Client: The target is a DUF309 domain-containing protein from the Bacteroidota/Chlorobiota group.

Target sequence: MIFSEQDTSDFNLGIKLFNEQQFWHAHEAWEAIWRRHPEEERVFLQGLIQLAAAYHHYISRRSFRGMVNNFKKAQSKLELFPAEYCGVKVAQLVDAINIVLELIERRGLKGFDELEAIEIVKIN

Starting minibinder: SQPLSDEQLIPIYTRVVEEYEASQRALAAGLPNPDDADDEPAEFSAEARRIHAEFGREQLRRLQ

Backbone model:
Amino acid sequence: MIFSEQDTSDFNLGIKLFNEQQFWHAHEAWEAIWRRHPEEERVFLQGLIQLAAAYHHYISRRSFRGMVNNFKKAQSKLELFPAEYCGVKVAQLVDAINIVLELIERRGLKGFDELEAIEIVKIN
Amino acid sequence: SQPLSDEQLIPIYTRVVEEYEASQRALAAGLPNPDDADDEPAEFSAEARRIHAEFGREQLRRLQ
């Protein structure tokens, strides 16, 4: 791992906050690392930040466009990483995003209302 | 975790450059940027995106 102790702490805090569905705060924790940090991890963190933003738009802002755009951006970045990276099971995140985007593709705006039946992914 | 290989890094940096260039084309054409930062407040400034794309181009030159 190329993270400092501060970066590791912020990364894990972001995971904890994400799993508590505090998506904006998870976004802020990972953004702090992104601002300080080595260029390789920036794309990975950007993907995680956009995943949190997607769920934030769904839960807090009820924004269909914001949710979909951020899920697509997150998918486009996370899918390029190994199935497990930096202790995160990335393939599980990509799978969760694909489930949402496939529902939206089939159902359009009705799919937005149907997402309440889909469990929000946890980062394990 | 292990560092990423050059083969893994090429598509990653390609995505960074392509996203930045697409946003610049949209702005030049006066179109709404689909990556509009209104749903990502302060997370990625325009300057930070430009610097990251420039870094990505440099890395792609190194890897080729």

Consultant: All structures and binding outcomes here are computed, not measured.

Client: The binder's loop residue Pro34 only grazes target Lys73. Does P34L strengthen its hold?

Consultant: No, predicted binding stays roughly where it was. Leu34 rests against target Arg65 and Asn69, but binder Glu19 loses its hydrogen bond to target Ser76, so the changes may cancel. Proline stays.

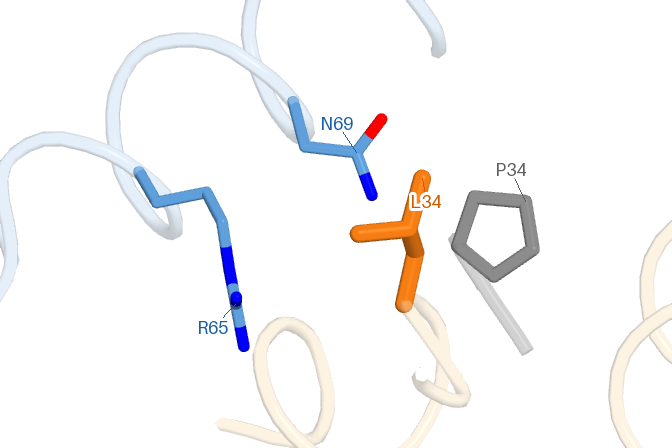
P34L beside target Arg65 and Asn69, with the old side chain gray, the new one orange and target residues blue. The close-ups each come from a single predicted structure, whose polar contacts are dashed; the text follows the consensus of the predictions, so the two can differ.

Client: Binder Leu4, near the N-terminus, nestles against target Phe81, Pro82 and Tyr85, while Pro41, in the second helix, meets target Trp24. L4H/P41F: good idea or bad idea?

Consultant: Bad idea; predicted binding drops, and the mutant has no reliable placement on the target. Polar histidine may suit that hydrophobic patch poorly, but this pair cannot separate the causes.

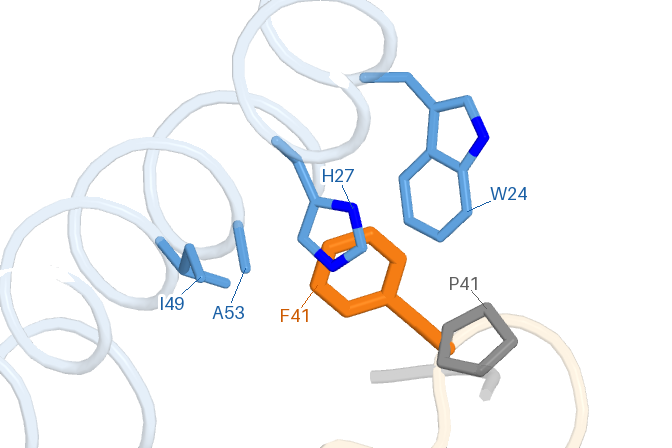
P41F laid onto the parent's pose, with target Trp24, His27, Ile49 and Ala53.

Client: In the binder's loop, Pro32 and Ala37 make no lasting contact, and Asp38 just brushes target Arg61. Will P32A/A37E/D38G engage the target more strongly?

Consultant: No, about as strongly in the prediction. None of the new residues settles against the target, so there is probably little to gain or lose. The parent stands.

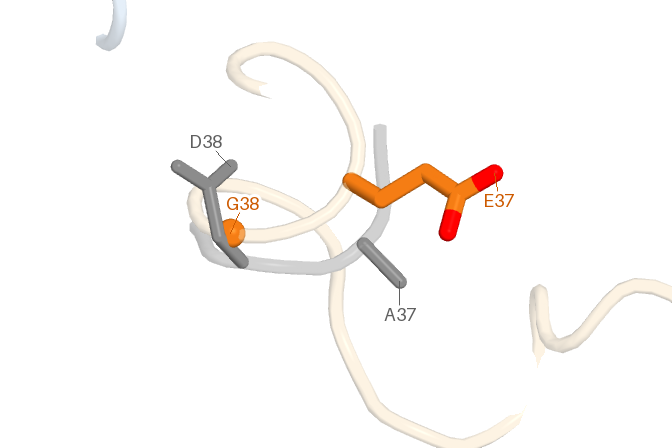
D38G and A37E, with no target residue close enough to draw.

Client: Binder Ala37 is free of the target, while Glu43, in the second helix, hydrogen-bonds to target His27 and lies against Glu31. Does A37E/E43A tighten the grip?

Consultant: Yes, predicted binding strengthens, and this becomes the parent. Ala43 still touches target Glu31, Glu37 finds no regular partner, and binder His52 gains target Val43. Removing a negative charge beside Glu31 plausibly helps, though E43A is not isolated.

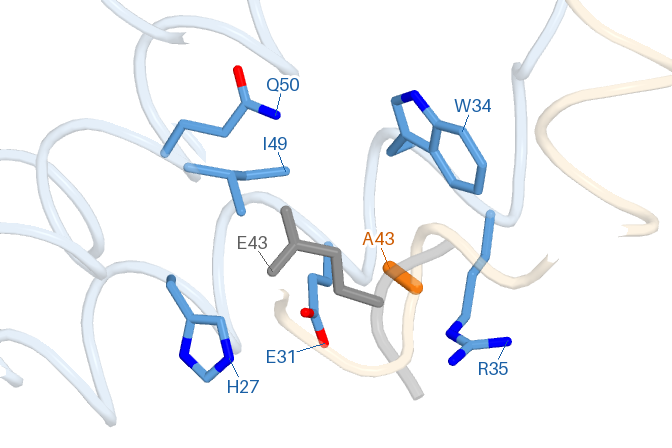
E43A among target His27, Glu31, Trp34, Arg35, Ile49 and Gln50.

Client: Binder Pro41 now sits against target His27, Ile49 and Ala53. Is P41F alone a good idea?

Consultant: Neither good nor bad; predicted binding holds steady, so proline stays. The ring reaches target Phe23, Trp24, His27, Ala52, Ala53 and His56, and the contacts don't explain why that brings no gain. Its tolerance here casts suspicion on L4H in the earlier pair.

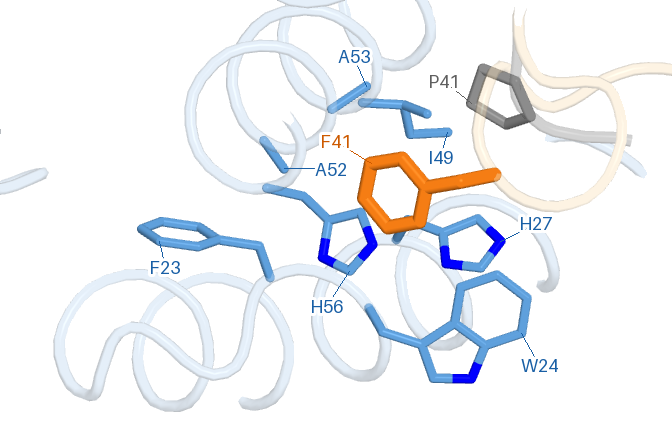
P41F with target Phe23, Trp24, His27, Ile49, Ala52, Ala53 and His56.

Client: The binder's loop residue Asp39 forms a salt bridge with target Arg65, touches Gly66 and makes a backbone hydrogen bond with Asn70. Will D39N engage more strongly?

Consultant: Yes, more strongly by prediction, so it joins the parent. Asn39 gives up the salt bridge for a hydrogen bond to target Asn69 and a backbone one with Lys73. A neutral amide may ease repulsion within this acidic loop, though the contacts alone don't account for the gain.

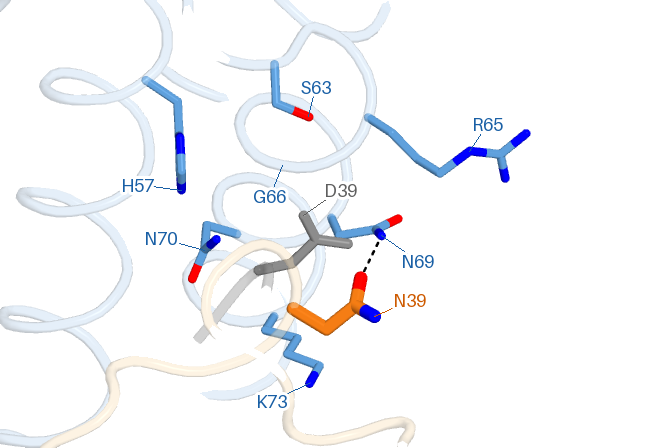
D39N with target His57, Ser63, Arg65, Gly66, Asn69, Asn70 and Lys73.

Client: In the binder's first helix, Gln8 skims target Pro82 and Val16 contacts target Val43, while Asn39 has those hydrogen bonds. Does Q8E/V16Y/N39Y strengthen the hold?

Consultant: No, predicted binding gets much weaker, with no dependable binding arrangement. Either tyrosine could crowd a site that fits a smaller residue, but no single mutation can be blamed.

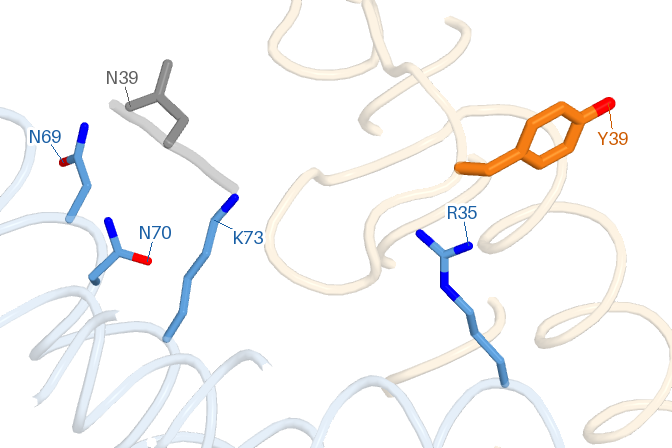
N39Y laid onto the parent's pose, with target Arg35, Asn69, Asn70 and Lys73.

Client: In the binder's loop, Asp38 hydrogen-bonds to target Ser63 and, through backbone, Asn70. Binder Glu40 bonds to target Gln50 and pairs with Lys73. D38E/E40D: good or bad?

Consultant: Bad; predicted affinity falls. Glu38 has only a backbone hydrogen bond with target His57, and Asp40 keeps Lys73 but loses Gln50. Both charges are preserved, so side-chain reach probably matters at one position or both.

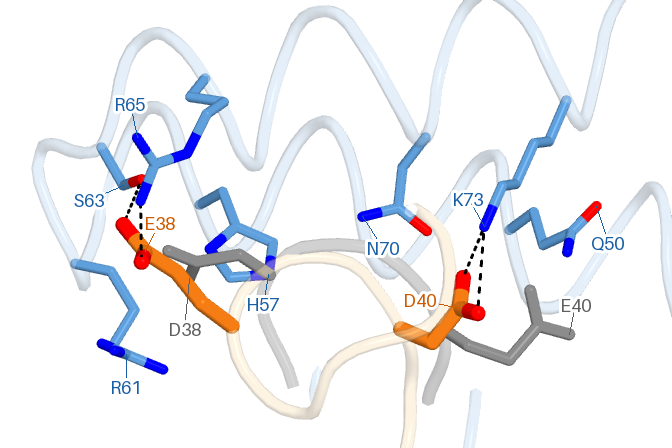
D38E and E40D with target Gln50, His57, Arg61, Ser63, Arg65, Asn70 and Lys73.

Client: Binder Gln8 grazes target Pro82, Glu37 grazes target His57 and Asn70, and Ala48, in the second helix, rests on target Trp34. Will Q8Y/E37D/A48K engage more strongly?

Consultant: No, less strongly in the model, and the binder shifts. Tyr8 meets target Phe81 and Pro82, while Asp37 gains a salt bridge to Arg65 and hydrogen bonds with Asn69 and Asn70. Lys48 keeps Trp34 but brings positive charge near target Arg35, which may outweigh those additions.

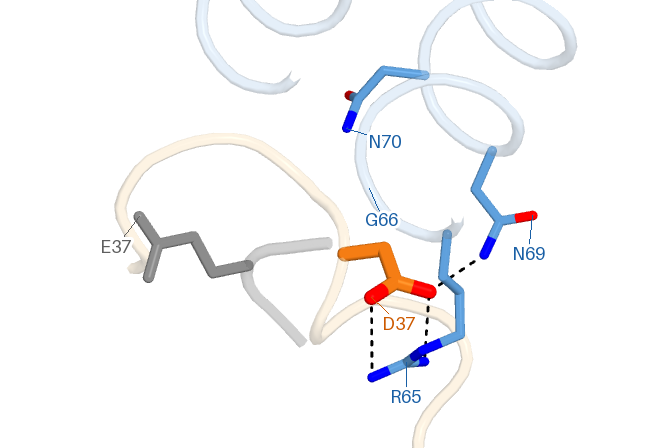
E37D with target Arg65, Gly66, Asn69 and Asn70, the parent laid onto the new pose.

Client: Ile51, in the binder's second helix, has no consistent target contact. Does I51Y improve the hold?

Consultant: No, predicted binding gets weaker. Tyr51 lies against target Arg42, and binder His52 picks up target Val43. These added contacts don't explain the loss.

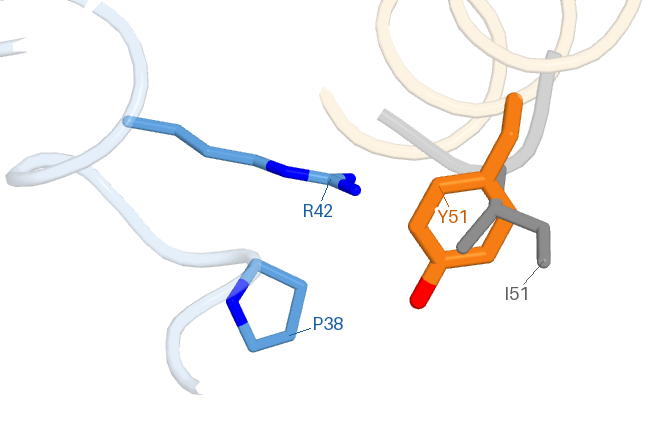
I51Y beside target Pro38 and Arg42.

Client: Binder Leu4 covers target Phe81, Pro82 and Tyr85, Val16 meets target Val43, and Ala43 meets target Glu31. Is L4D/V16I/A43L a good idea?

Consultant: A bad one; predicted binding drops sharply, and no trustworthy complex emerges. Putting a charge on that aromatic patch is a likely cost, consistent with the L4H mutant, although the larger residues at 16 and 43 could also clash.

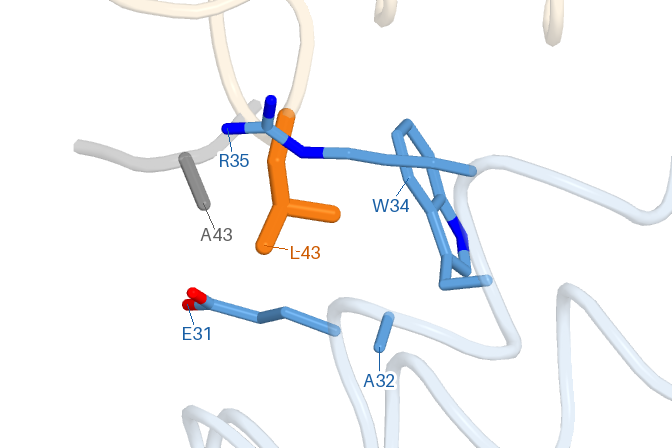
A43L laid onto the parent's pose, with target Glu31, Ala32, Trp34 and Arg35.

Client: Along the binder's second helix, Pro41 currently touches target Ile49 and Gln50, His52 touches target Trp34 and Arg42, and Glu58 has no stable partner. Will P41F/H52D/E58Q engage more strongly?

Consultant: Yes, far more strongly by prediction, making this the parent. The binder repositions, with Phe41 against target Trp24, His27, Ala53, His56 and His57. Asp52 hydrogen-bonds to target Trp34, and Gln58 stays free. Binder Glu47 also gains a salt bridge to target Arg35, and binder Phe44 reaches Glu31. P41F alone changed little in an earlier parent, so the aromatic packing and new hydrogen bond may work together, but credit cannot be divided.

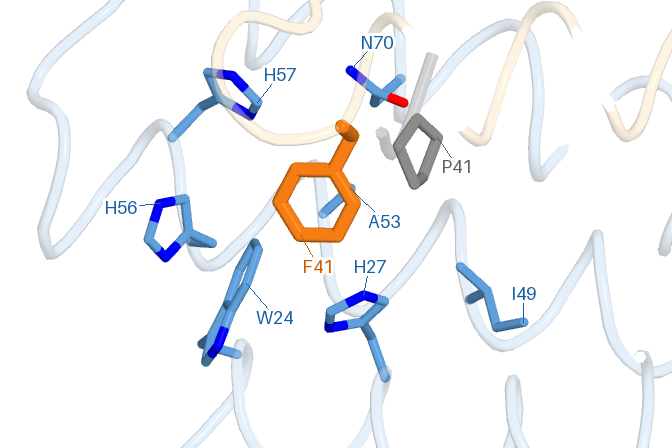
P41F with target Trp24, His27, Ile49, Ala53, His56, His57 and Asn70.

Client: Binder Pro3 brushes target Met1, Tyr13 in the first helix brushes target Glu40 and Val43, and Ile51 now leans on target Trp34. Does P3H/Y13A/I51V strengthen binding?

Consultant: No, it is predicted to get much weaker. The binder shifts, with His3 on target Ile2, Ala13 on target Glu40 and Val51 only skimming target Arg42. Binder Phe41 loses target His56 and His57. Trimming two side chains may remove support for the parent's position, though the cause isn't isolated.

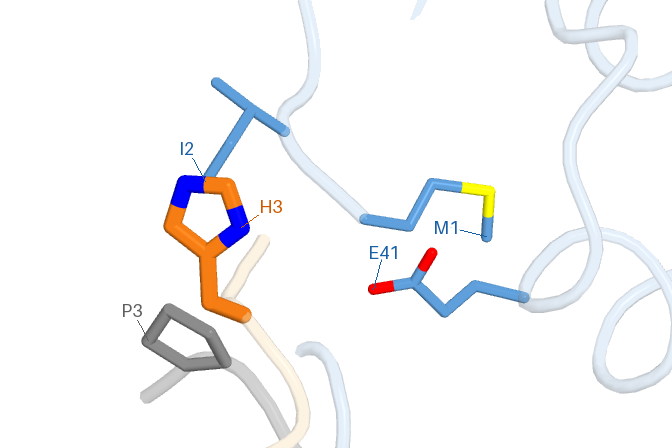
P3H near target Met1, Ile2 and Glu41.

Client: Phe55, late in the binder's second helix, lies against target Glu39. F55L: good or bad?

Consultant: Bad; predicted affinity plunges. Leu55 hardly reaches target Arg42, and distant contacts go too, including those of binder Asp38 and Phe41 with target His57. The broad ring probably braces the helix in a way leucine cannot.

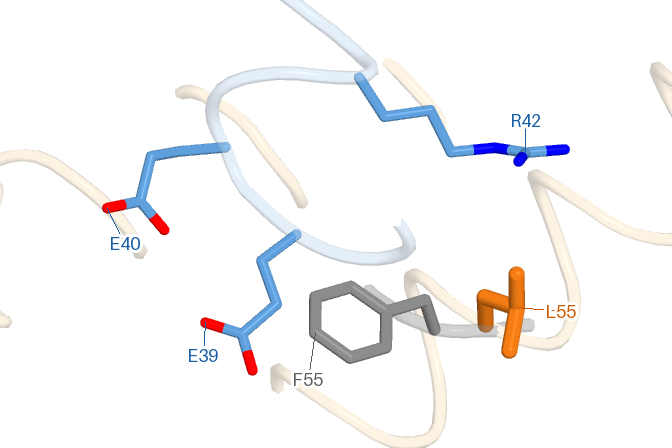
F55L near target Glu39, Glu40 and Arg42.

Client: Binder Ile12 sits among target Val43, Leu80 and Phe81, and Tyr13 makes only glancing contact. Binder Glu40 now touches target Trp24, hydrogen-bonds to His56 and forms a salt bridge with Arg61. Will I12N/Y13H/E40L engage more strongly?

Consultant: No, far less strongly in the prediction, which finds no convincing placement. Asparagine brings polarity to a hydrophobic site, and leucine cannot make glutamate's polar bonds. Either could be costly, and Y13H may contribute.

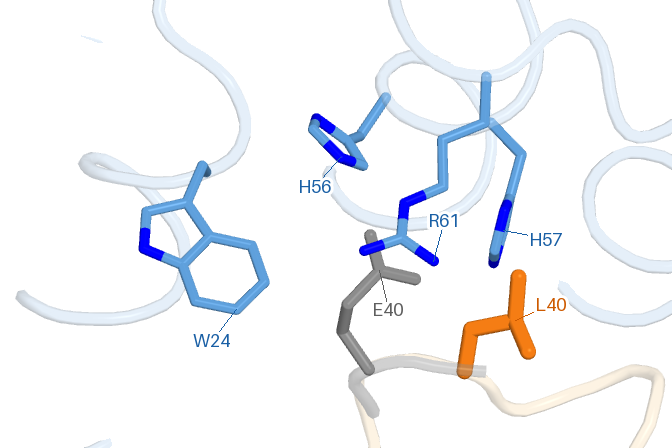
E40L with target Trp24, His56, His57 and Arg61.

Client: With binder Glu40 holding target Trp24, His56 and Arg61, does E40R alone strengthen the grip?

Consultant: No, predicted binding gets far weaker. Arg40 merely grazes Trp24 and loses both polar bonds. Binder Phe44 also loses target Trp34, although Asp52 gains a salt bridge to target Arg42. Reversing the charge beside target Arg61 likely turns attraction into repulsion.

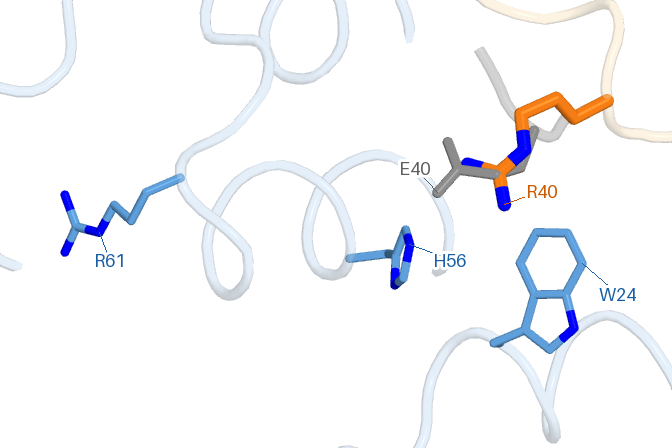
E40R with target Trp24, His56 and Arg61.

Client: Which design is best overall?

Consultant: The one carrying A37E/D39N/P41F/E43A/H52D/E58Q. It is predicted to bind far better than the start, with a confidently modelled interface.

Final sequence: SQPLSDEQLIPIYTRVVEEYEASQRALAAGLPNPDDEDNEFAAFSAEARRIDAEFGRQQLRRLQ

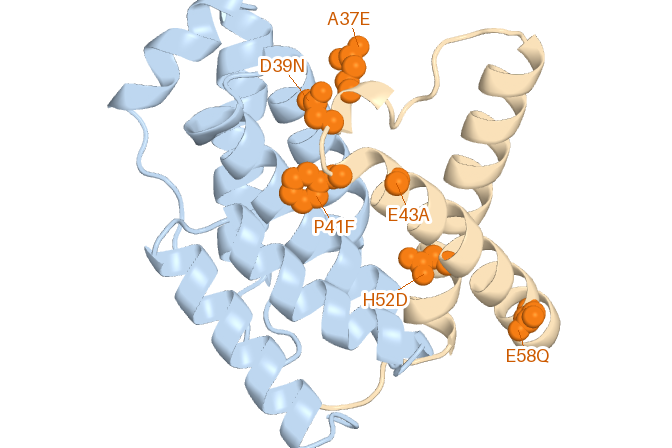
The final complex, with the target pale blue, the binder pale orange and side chains that differ from the start as orange spheres.

Client: What does this target want from a binder?

Consultant: The predictions favor hydrophobic binder residues at 4, 12 and 16, covering target Val43, Leu80, Phe81, Pro82 and Tyr85. Beside them, binder Arg15 and Glu19 pair with target Glu79 and Lys77.

They favor a largely acidic loop, with binder Asp35, Glu37, Asp38 and especially Glu40 facing target Lys73, Arg65 and Arg61, but neutral asparagine at 39.

In the second helix, they favor binder Phe41 against target Trp24 and its neighboring histidines, small Ala43, and Phe55 against target Glu39. Binder Phe44, Ala48, Ile51 and Asp52 surround target Trp34, while Glu47 pairs with target Arg35.

Single mutations argue against arginine at binder position 40, leucine at 55 and tyrosine at 51. Less certainly, combined mutants argue against polar residues at 4 or 12, larger ones at 16 and lysine at 48. Extra contacts alone do not guarantee better predicted binding.